# Nanobody design review: a RelE/ParE family toxin

The target was a type II toxin-antitoxin system RelE/ParE family toxin from Pseudomonadota.

Target sequence: MPSSIESALFRKLEILDAAQAESDLRIPPGNRFEHLEGNLKGWCSIRVNKQYRLIFQWVDGVALNTYLDPHRY

Starting nanobody, numbered sequentially along the chain: QLQLVESGGGLVQAGGSLRLSCTASGSAYRIGWFRQGPGKEREFVAVINIAKGKTYYVDSVKGRFTISRDNAKNTLYLQMNSLKSEDTAVYYCAAVISASSDEIYWGKGTRVTVSS

Modelled complex:
């Protein structure tokens, strides 16, 4: 059953809240964890759904400056 | 089972400020704000994990809106500064009661109108 954007968002925020190391963000693989390039070099992303991702800086085990960003997967 | 009541909406001029409140009937695990502008889909605004104190914002409000809470009153606040016409919307409080819960409890909303 497909989840609403709100439910998907809350699940991904729980992943960010719980993660202690960058490797935790790669699981599950559906997170599509990436280090971004170009003008977003130094930033990371995880997928929320087909249309949105969270982008953030990963510093000392904490996701900082996190944004919900439109993105096609 | 969890009831959420928003208040504090109103008419405000662009550049102005407004503070929204959301009073919860019980404990929430994660609570925050969504909004729906005229003719638009409901969108995320801000959320806080109550136990951990971590906050998240949509990009368009970062630096202008601040989420905070008063534990003694079970009340969540949204301080909205430097308001723009695109912030015009009905603002909804939303919460989940546990980390594993998929059920989202919603308030009835409070209207914010930003005039130029």
């Amino acid at each position: 059953m497909p989840s609403s954007i709100e439910s998907a968002l809350f699940r991904k925020l729980e992943i960010l809240d719980a993660a202690q190391a960058e490797s935790d963000l790669r699981i599950p693989p559906g997170n599509r964890f990436e280090h971004l390039e170009g003008n977003l070099k130094g930033w990371c992303s995880i997928r929320v759904n087909k249309q949105y991702r969270l982008i953030f800086q990963w510093v000392d085990g904490v996701a900082l400056n996190t944004y919900l960003d439109p993105h096609r997967y | 089972q969890l009831q959420l009541v928003e208040s504090g909406g109103g008419l405000v001029q662009a550049g102005g400020s407004l503070r929204l409140s959301c009073t919860a009937s019980g404990s929430a695990y994660r609570i925050g704000w969504f909004r729906q502008g005229p003719g638009k889909e409901r969108e995320f605004v801000a959320v806080i994990n109550i136990a951990k104190g971590k906050t998240y914002y949509v990009d368009s409000v970062k630096g202008r809106f601040t989420i905070s809470r008063d534990n003694a009153k079970n009340t969540l606040y949204l301080q909205m500064n430097s308001l723009k016409s695109e912030d015009t919307a009905v603002y909804y409080c939303a919460a989940v009661i546990s980390a594993s819960s998929d059920e989202i409890y919603w308030g009835k909303g409070t209207r914010v109108t930003v005039s130029s």

All structures and binding effects here were computed, and would need experiments to confirm them.

## Around target Asp17 and Phe10

The first mutant combined K54D and D102T. Binder Lys54 had rested against target Asp17, while binder Asp102 only grazed target Ser7 and Arg11. The complex was predicted to be looser than with the starting design. No reliable binding mode emerged, but placing a carboxylate beside Asp17 plausibly caused repulsion.

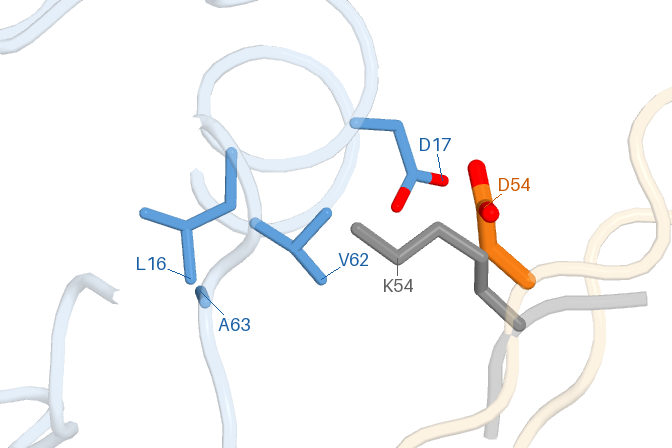
The K54D swap near target Leu16, Asp17 and Ala63, with the old side chain gray, the new one orange and target residues blue. Dashes in these pictures mark polar contacts in a single prediction; the text goes by what most predictions agree on, which may be fewer bonds.

N49G and K54Y replaced two binder neighbors of target Asp17: Asn49, which hydrogen-bonded to it, and Lys54, which lay against it. This variant lost predicted affinity relative to the start and could not be placed with confidence. Glycine cannot supply a side-chain hydrogen bond, though the bulky tyrosine may also have contributed.

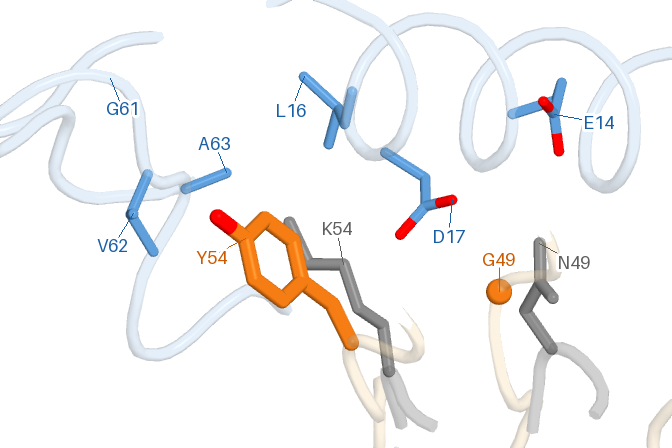
K54Y and N49G, with target Glu14, Leu16, Asp17 and Ala63.

Y56F came with I104T. Binder Tyr56 had touched target Leu13, Leu16 and Thr66 and both contacted and hydrogen-bonded to Asp17; binder Ile104 had leaned on target Glu6 and Phe10. The changes hurt predicted binding badly, leaving no trustworthy pose. Losing the tyrosine hydroxyl, shrinking the nonpolar cover over Phe10, or both could have been responsible.

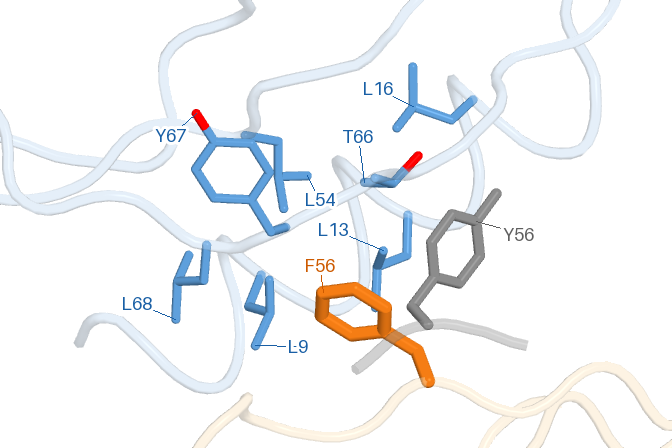
Y56F among target Leu9, Leu13, Leu16 and Thr66.

The next mutant carried R30S and I104S. Binder Arg30 had stretched across target Phe10 and Leu13 and formed salt bridges with Glu14 and Asp17, while binder Ile104 met target Glu6 and Phe10. The modelled complex was far looser than the starting one, and its geometry was uncertain. Two small serines probably left Phe10 poorly covered, and neither could replace the salt bridges.

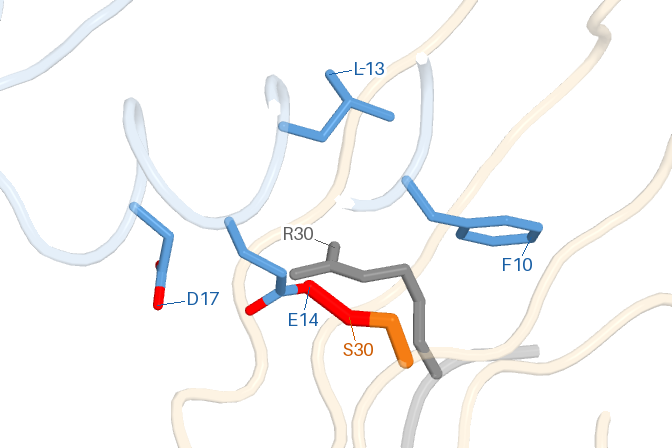
R30S facing target Phe10, Leu13, Glu14 and Asp17.

N49V and Y56F altered binder Asn49 and Tyr56, both hydrogen-bond partners of target Asp17. The variant was predicted to lose much of its affinity. There was no dependable structure to inspect, but neither new side chain can donate a hydrogen bond, and burying a carboxylate without partners is generally costly.

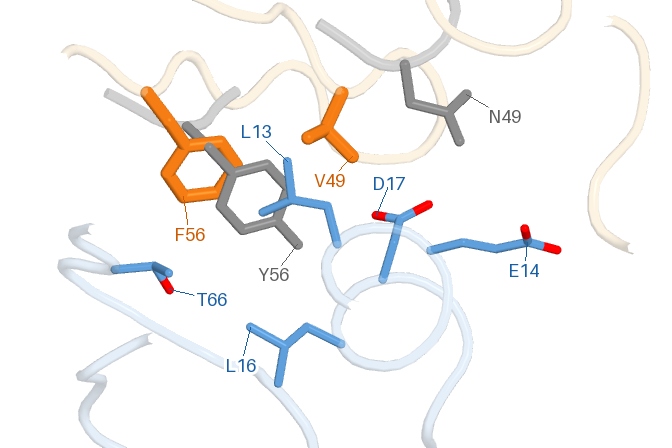
Y56F and N49V beside target Leu13, Asp17 and Thr66.

R30V and N49H exchanged binder Arg30, with its salt bridges to target Glu14 and Asp17, and binder Asn49, with its hydrogen bond to Asp17. The pair sharply weakened computed binding and gave no convincing pose. Valine likely lacked the reach and polarity for this acidic patch. The starting nanobody remained the best design so far.

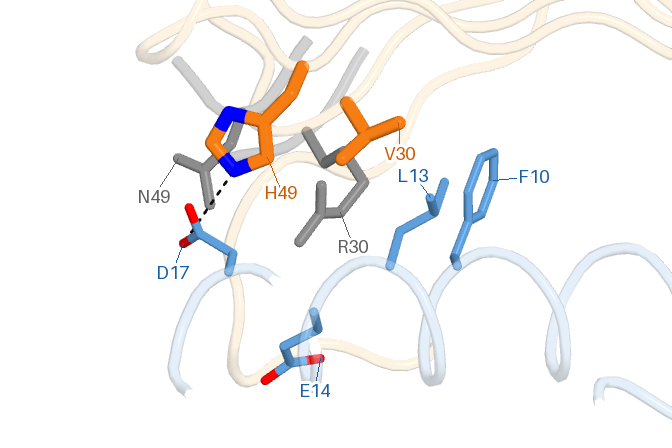
R30V and N49H opposite target Phe10, Leu13, Glu14 and Asp17.

Y29N and R30Y changed adjacent binder residues. Tyr29 had touched and hydrogen-bonded to target Glu14, and Arg30 had spanned target Phe10, Leu13, Glu14 and Asp17. The complex was predicted to be tighter, and this mutant became the best design so far.

Binder Tyr30 lay over target Phe10, Leu13 and Glu14, hydrogen-bonding to Asp17 and to the backbone of Leu13 and Glu14, whereas binder Asn29 scarcely reached Glu14. Binder Lys54 gained a salt bridge to target Asp17 and a hydrogen bond to the Ala63 backbone. A ring with a polar tip seemed to suit this partly greasy, partly acidic helix, although neither swap was tested alone.

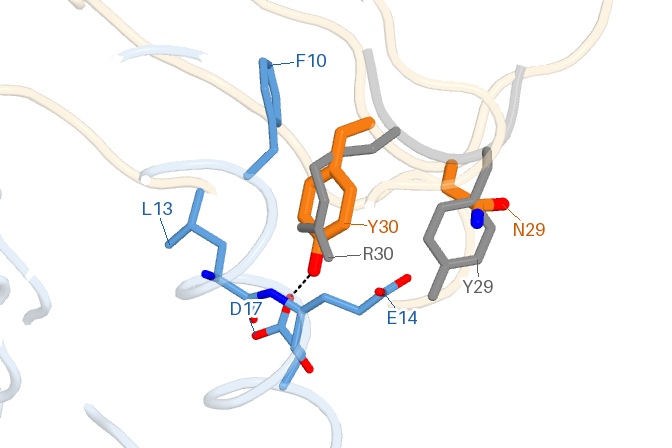
R30Y and Y29N against target Phe10, Leu13, Glu14 and Asp17.

K54S and A99K were made on that new background. Binder Lys54 had engaged target Asp17 and the Ala63 backbone, and binder Ala99 had sat against target Phe10, Arg11 and Glu14. The variant gained predicted affinity, and both swaps were carried forward.

Binder Ser54 hydrogen-bonded to Asp17, while binder Lys99 only brushed Glu14. Binder Tyr57 took over from Asp59 against target Tyr67 and formed a backbone hydrogen bond with target Leu68. A compact donor at position 54 may have let the nanobody settle against that strand.

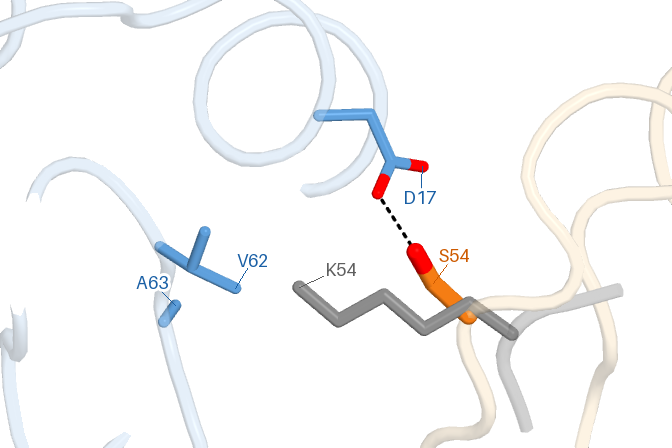
K54S with target Asp17, Val62 and Ala63.

Y30R and I104M followed. Binder Tyr30 had covered the target helix from Phe10 to Asp17, and binder Ile104 still touched target Glu6 and Phe10. The changes greatly hurt predicted binding compared with the best design so far. No pose was reliable, but the result fitted the earlier suggestion that tyrosine suited position 30 better than arginine; methionine's share was unknown.

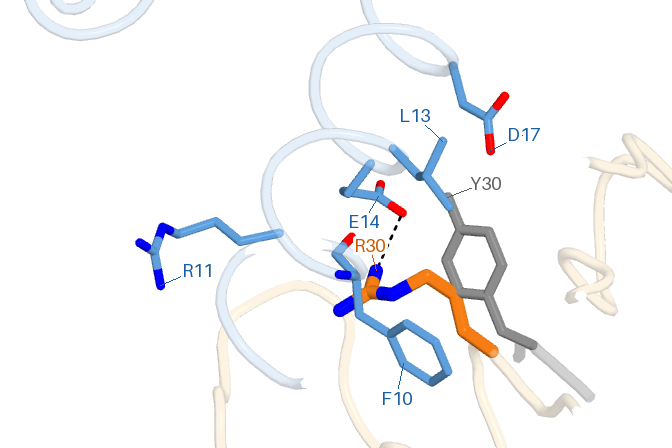
Y30R alongside target Phe10, Leu13, Glu14 and Asp17.

## Between the helix and the Tyr67 strand

K52Q was paired with Y56L. Binder Lys52 had touched target Asp17 and bonded to its backbone, while binder Tyr56 contacted target Leu13 and Thr66 and hydrogen-bonded to Asp17. The complex was expected to be much looser than with the best design so far.

Binder Leu56 nestled among target Leu9, Leu13, Leu54, Thr66, Tyr67 and Leu68. However, binder Gln52 hardly met Asp17, and binder Ser54 lost its hydrogen bond there. The added hydrophobic contact apparently could not repay the loss of polar partners around Asp17.

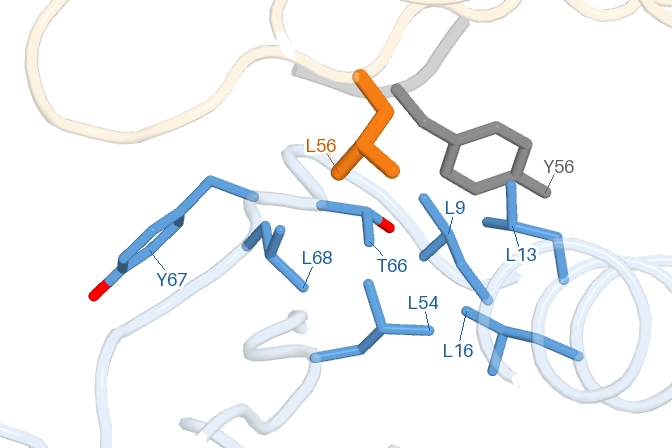
Y56L amid target Leu9, Leu13, Leu54, Tyr67 and Leu68.

Y56R and S101Y replaced the same binder tyrosine, between target Leu13, Asp17 and Thr66, along with binder Ser101, which touched target Phe10 and bonded through its backbone to Ser7. The variant suffered a large loss of computed affinity.

Binder Arg56 formed a salt bridge with target Asp17, and binder Tyr101 added contacts with target Arg11 and Glu14. These gains did not explain the outcome. The cost may have lain in position 56 leaving target Leu13, and in binder Tyr57 losing its hold on target Tyr67 and Leu68.

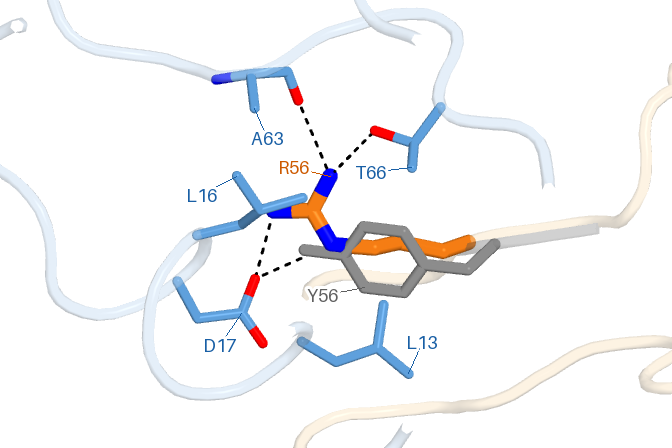
Y56R near target Leu16, Asp17, Ala63 and Thr66.

## Along the helix from Glu6 to Asp17

The next mutant combined N29Y and I104R. Binder Asn29 had only skimmed target Glu14, and binder Ile104 had rested on target Glu6 and Phe10. The changes helped predicted binding, making this the best design so far.

Binder Arg104 kept the isoleucine's contacts and added a salt bridge to target Glu6 and a hydrogen bond to Ser7. The restored binder Tyr29 lay against target Glu14, to which binder Ser100 now hydrogen-bonded. Arginine probably fitted because its long stem could cover Phe10 while its charge met Glu6, a combination that threonine, serine and methionine lacked.

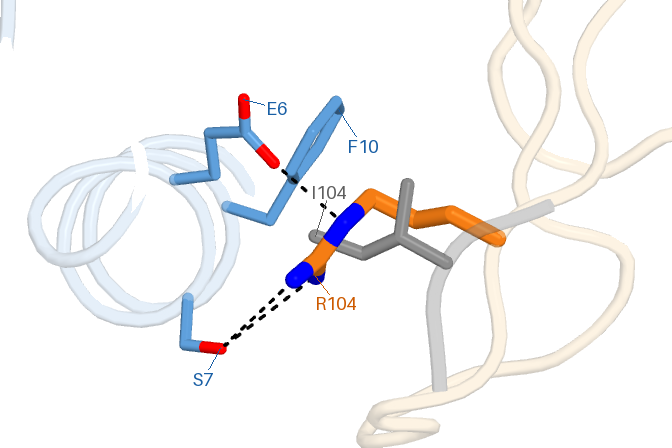
I104R beside target Glu6, Ser7 and Phe10.

Y30F and S100T came next. Binder Tyr30 had hydrogen-bonded to target Asp17 and the helix backbone, and binder Ser100 to target Glu14. The modelled complex was far looser than with the best design so far.

Binder Phe30 still touched target Phe10 and Leu13 but made no hydrogen bonds, and binder Thr100 had no lasting contact. Binder Asn49, Ser54 and Tyr56 also lost interactions with Asp17. The Tyr30 hydroxyl may therefore have organized this region, though the swap at position 100 could have shared the blame.

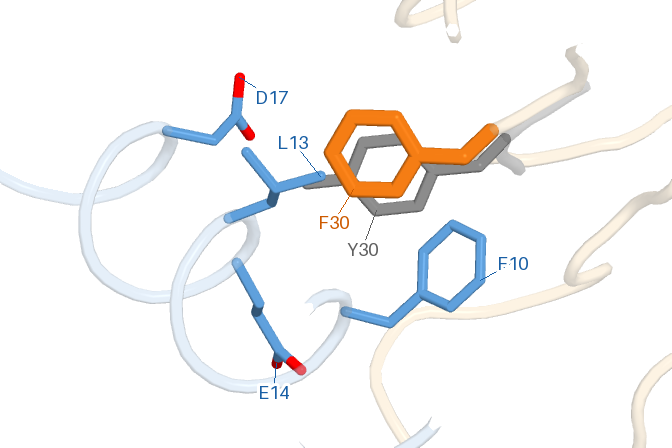
Y30F with target Phe10, Leu13, Glu14 and Asp17.

Y30R and S54D replaced binder Tyr30 and Ser54, both hydrogen-bonded to target Asp17. The variant's predicted affinity fell steeply. Binder Arg30 formed salt bridges with target Glu14 and Asp17, but binder Asp54 brought a like charge close to Asp17. The nanobody shifted, separating its Phe34 from target Glu6 and Phe10 and breaking its Arg42 salt bridge to Glu6. Repulsion was a plausible contributor, as with K54D.

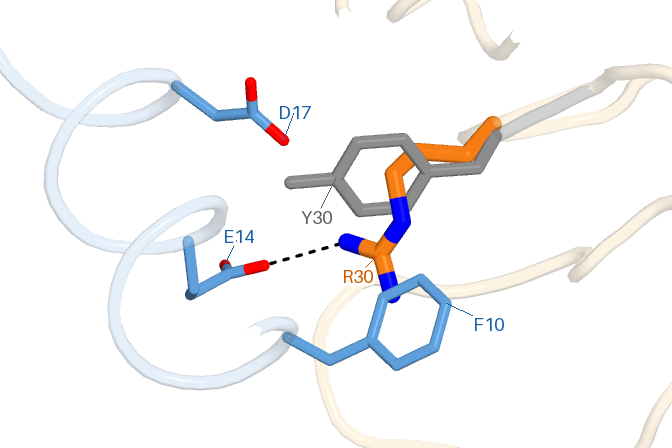
Y30R near target Phe10, Glu14 and Asp17, with the old binder laid onto the new pose.

Y29N and K52Y changed binder Tyr29, which leaned on target Glu14, and binder Lys52, which touched target Asp17 and bonded to its backbone. The swaps hurt predicted binding and were not kept.

Binder Tyr52 met Asp17 without that bond, binder Asn29 barely reached Glu14, and binder Ser100 lost its bonds to Glu14. Binder Arg104 also came off target Phe10. Since Y29N had earlier appeared in an improved mutant, losing the lysine was a reasonable suspect, though the background had changed.

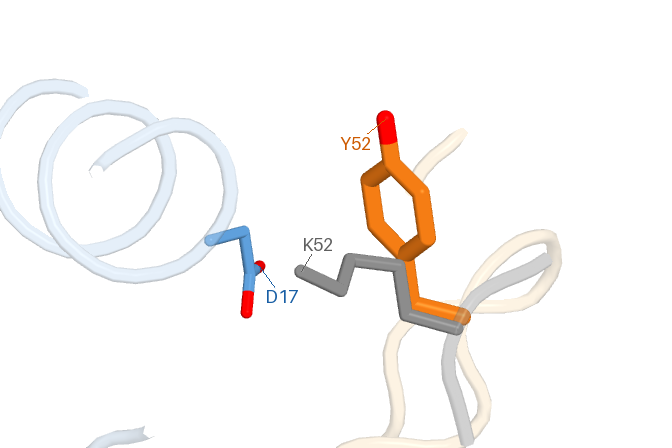
K52Y next to target Asp17.

Y30R and Y56F exchanged two binder tyrosines that each touched target Leu13 and hydrogen-bonded to Asp17. The complex was computed to be far looser than with the best design so far.

Binder Arg30 contacted target Phe10 and paired with Glu14, while binder Phe56 sat among target Leu9, Leu13, Leu54 and Leu68. Neither engaged Asp17. The nanobody moved, and its Phe34 and Arg42 lost target Glu6. As with Leu56, a wholly nonpolar side chain seemed to favor the leucine patch at the expense of Asp17.

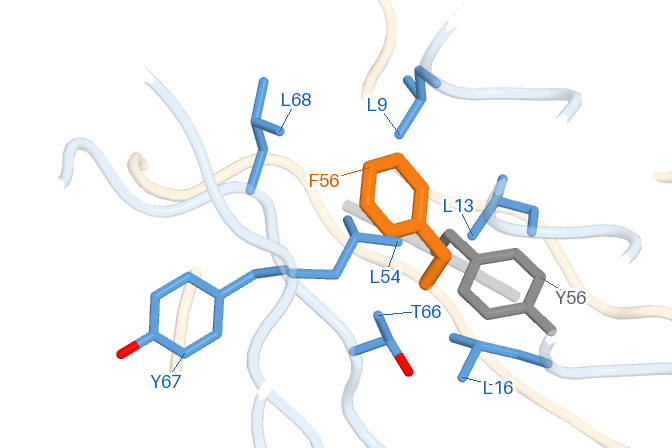
Y56F among target Leu9, Leu13, Leu54, Thr66 and Leu68.

## The interface as a whole

The best design overall came from the N29Y and I104R mutant. It differed from the start by R30Y, K54S, A99K and I104R, and was predicted to bind far better, with a confidently modelled interface.

Final sequence: QLQLVESGGGLVQAGGSLRLSCTASGSAYYIGWFRQGPGKEREFVAVINIAKGSTYYVDSVKGRFTISRDNAKNTLYLQMNSLKSEDTAVYYCAAVISKSSDERYWGKGTRVTVSS

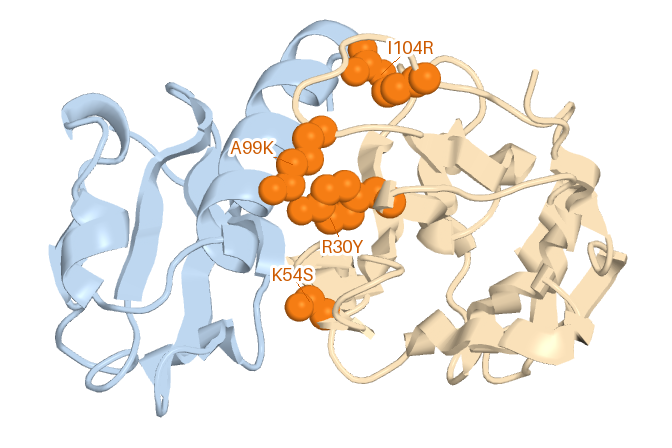
The whole final complex, with the target pale blue, the binder pale orange and side chains that differ from the start as orange spheres.

Because swaps came in pairs, preferences at single positions remained inferences. The predictions favored surrounding target Asp17 with hydrogen-bond donors: binder Asn49, Lys52, a small Ser54, and tyrosines at 30 and 56 whose rings also covered target Leu13. Further along the helix, they favored a long, positive side chain at binder position 104. It joined binder Phe34 and Val96 over target Phe10, and binder Arg42 and Trp106 at target Glu6. Binder Tyr29 and Ser100 held target Glu14, while binder Phe44 and Tyr57 engaged the target strand around Leu68.

The predictions disfavored mutants that put aspartate at binder position 54, shrank position 30 or 104, or replaced Tyr30 or Tyr56, even when the replacement offered a new salt bridge or more hydrophobic contact.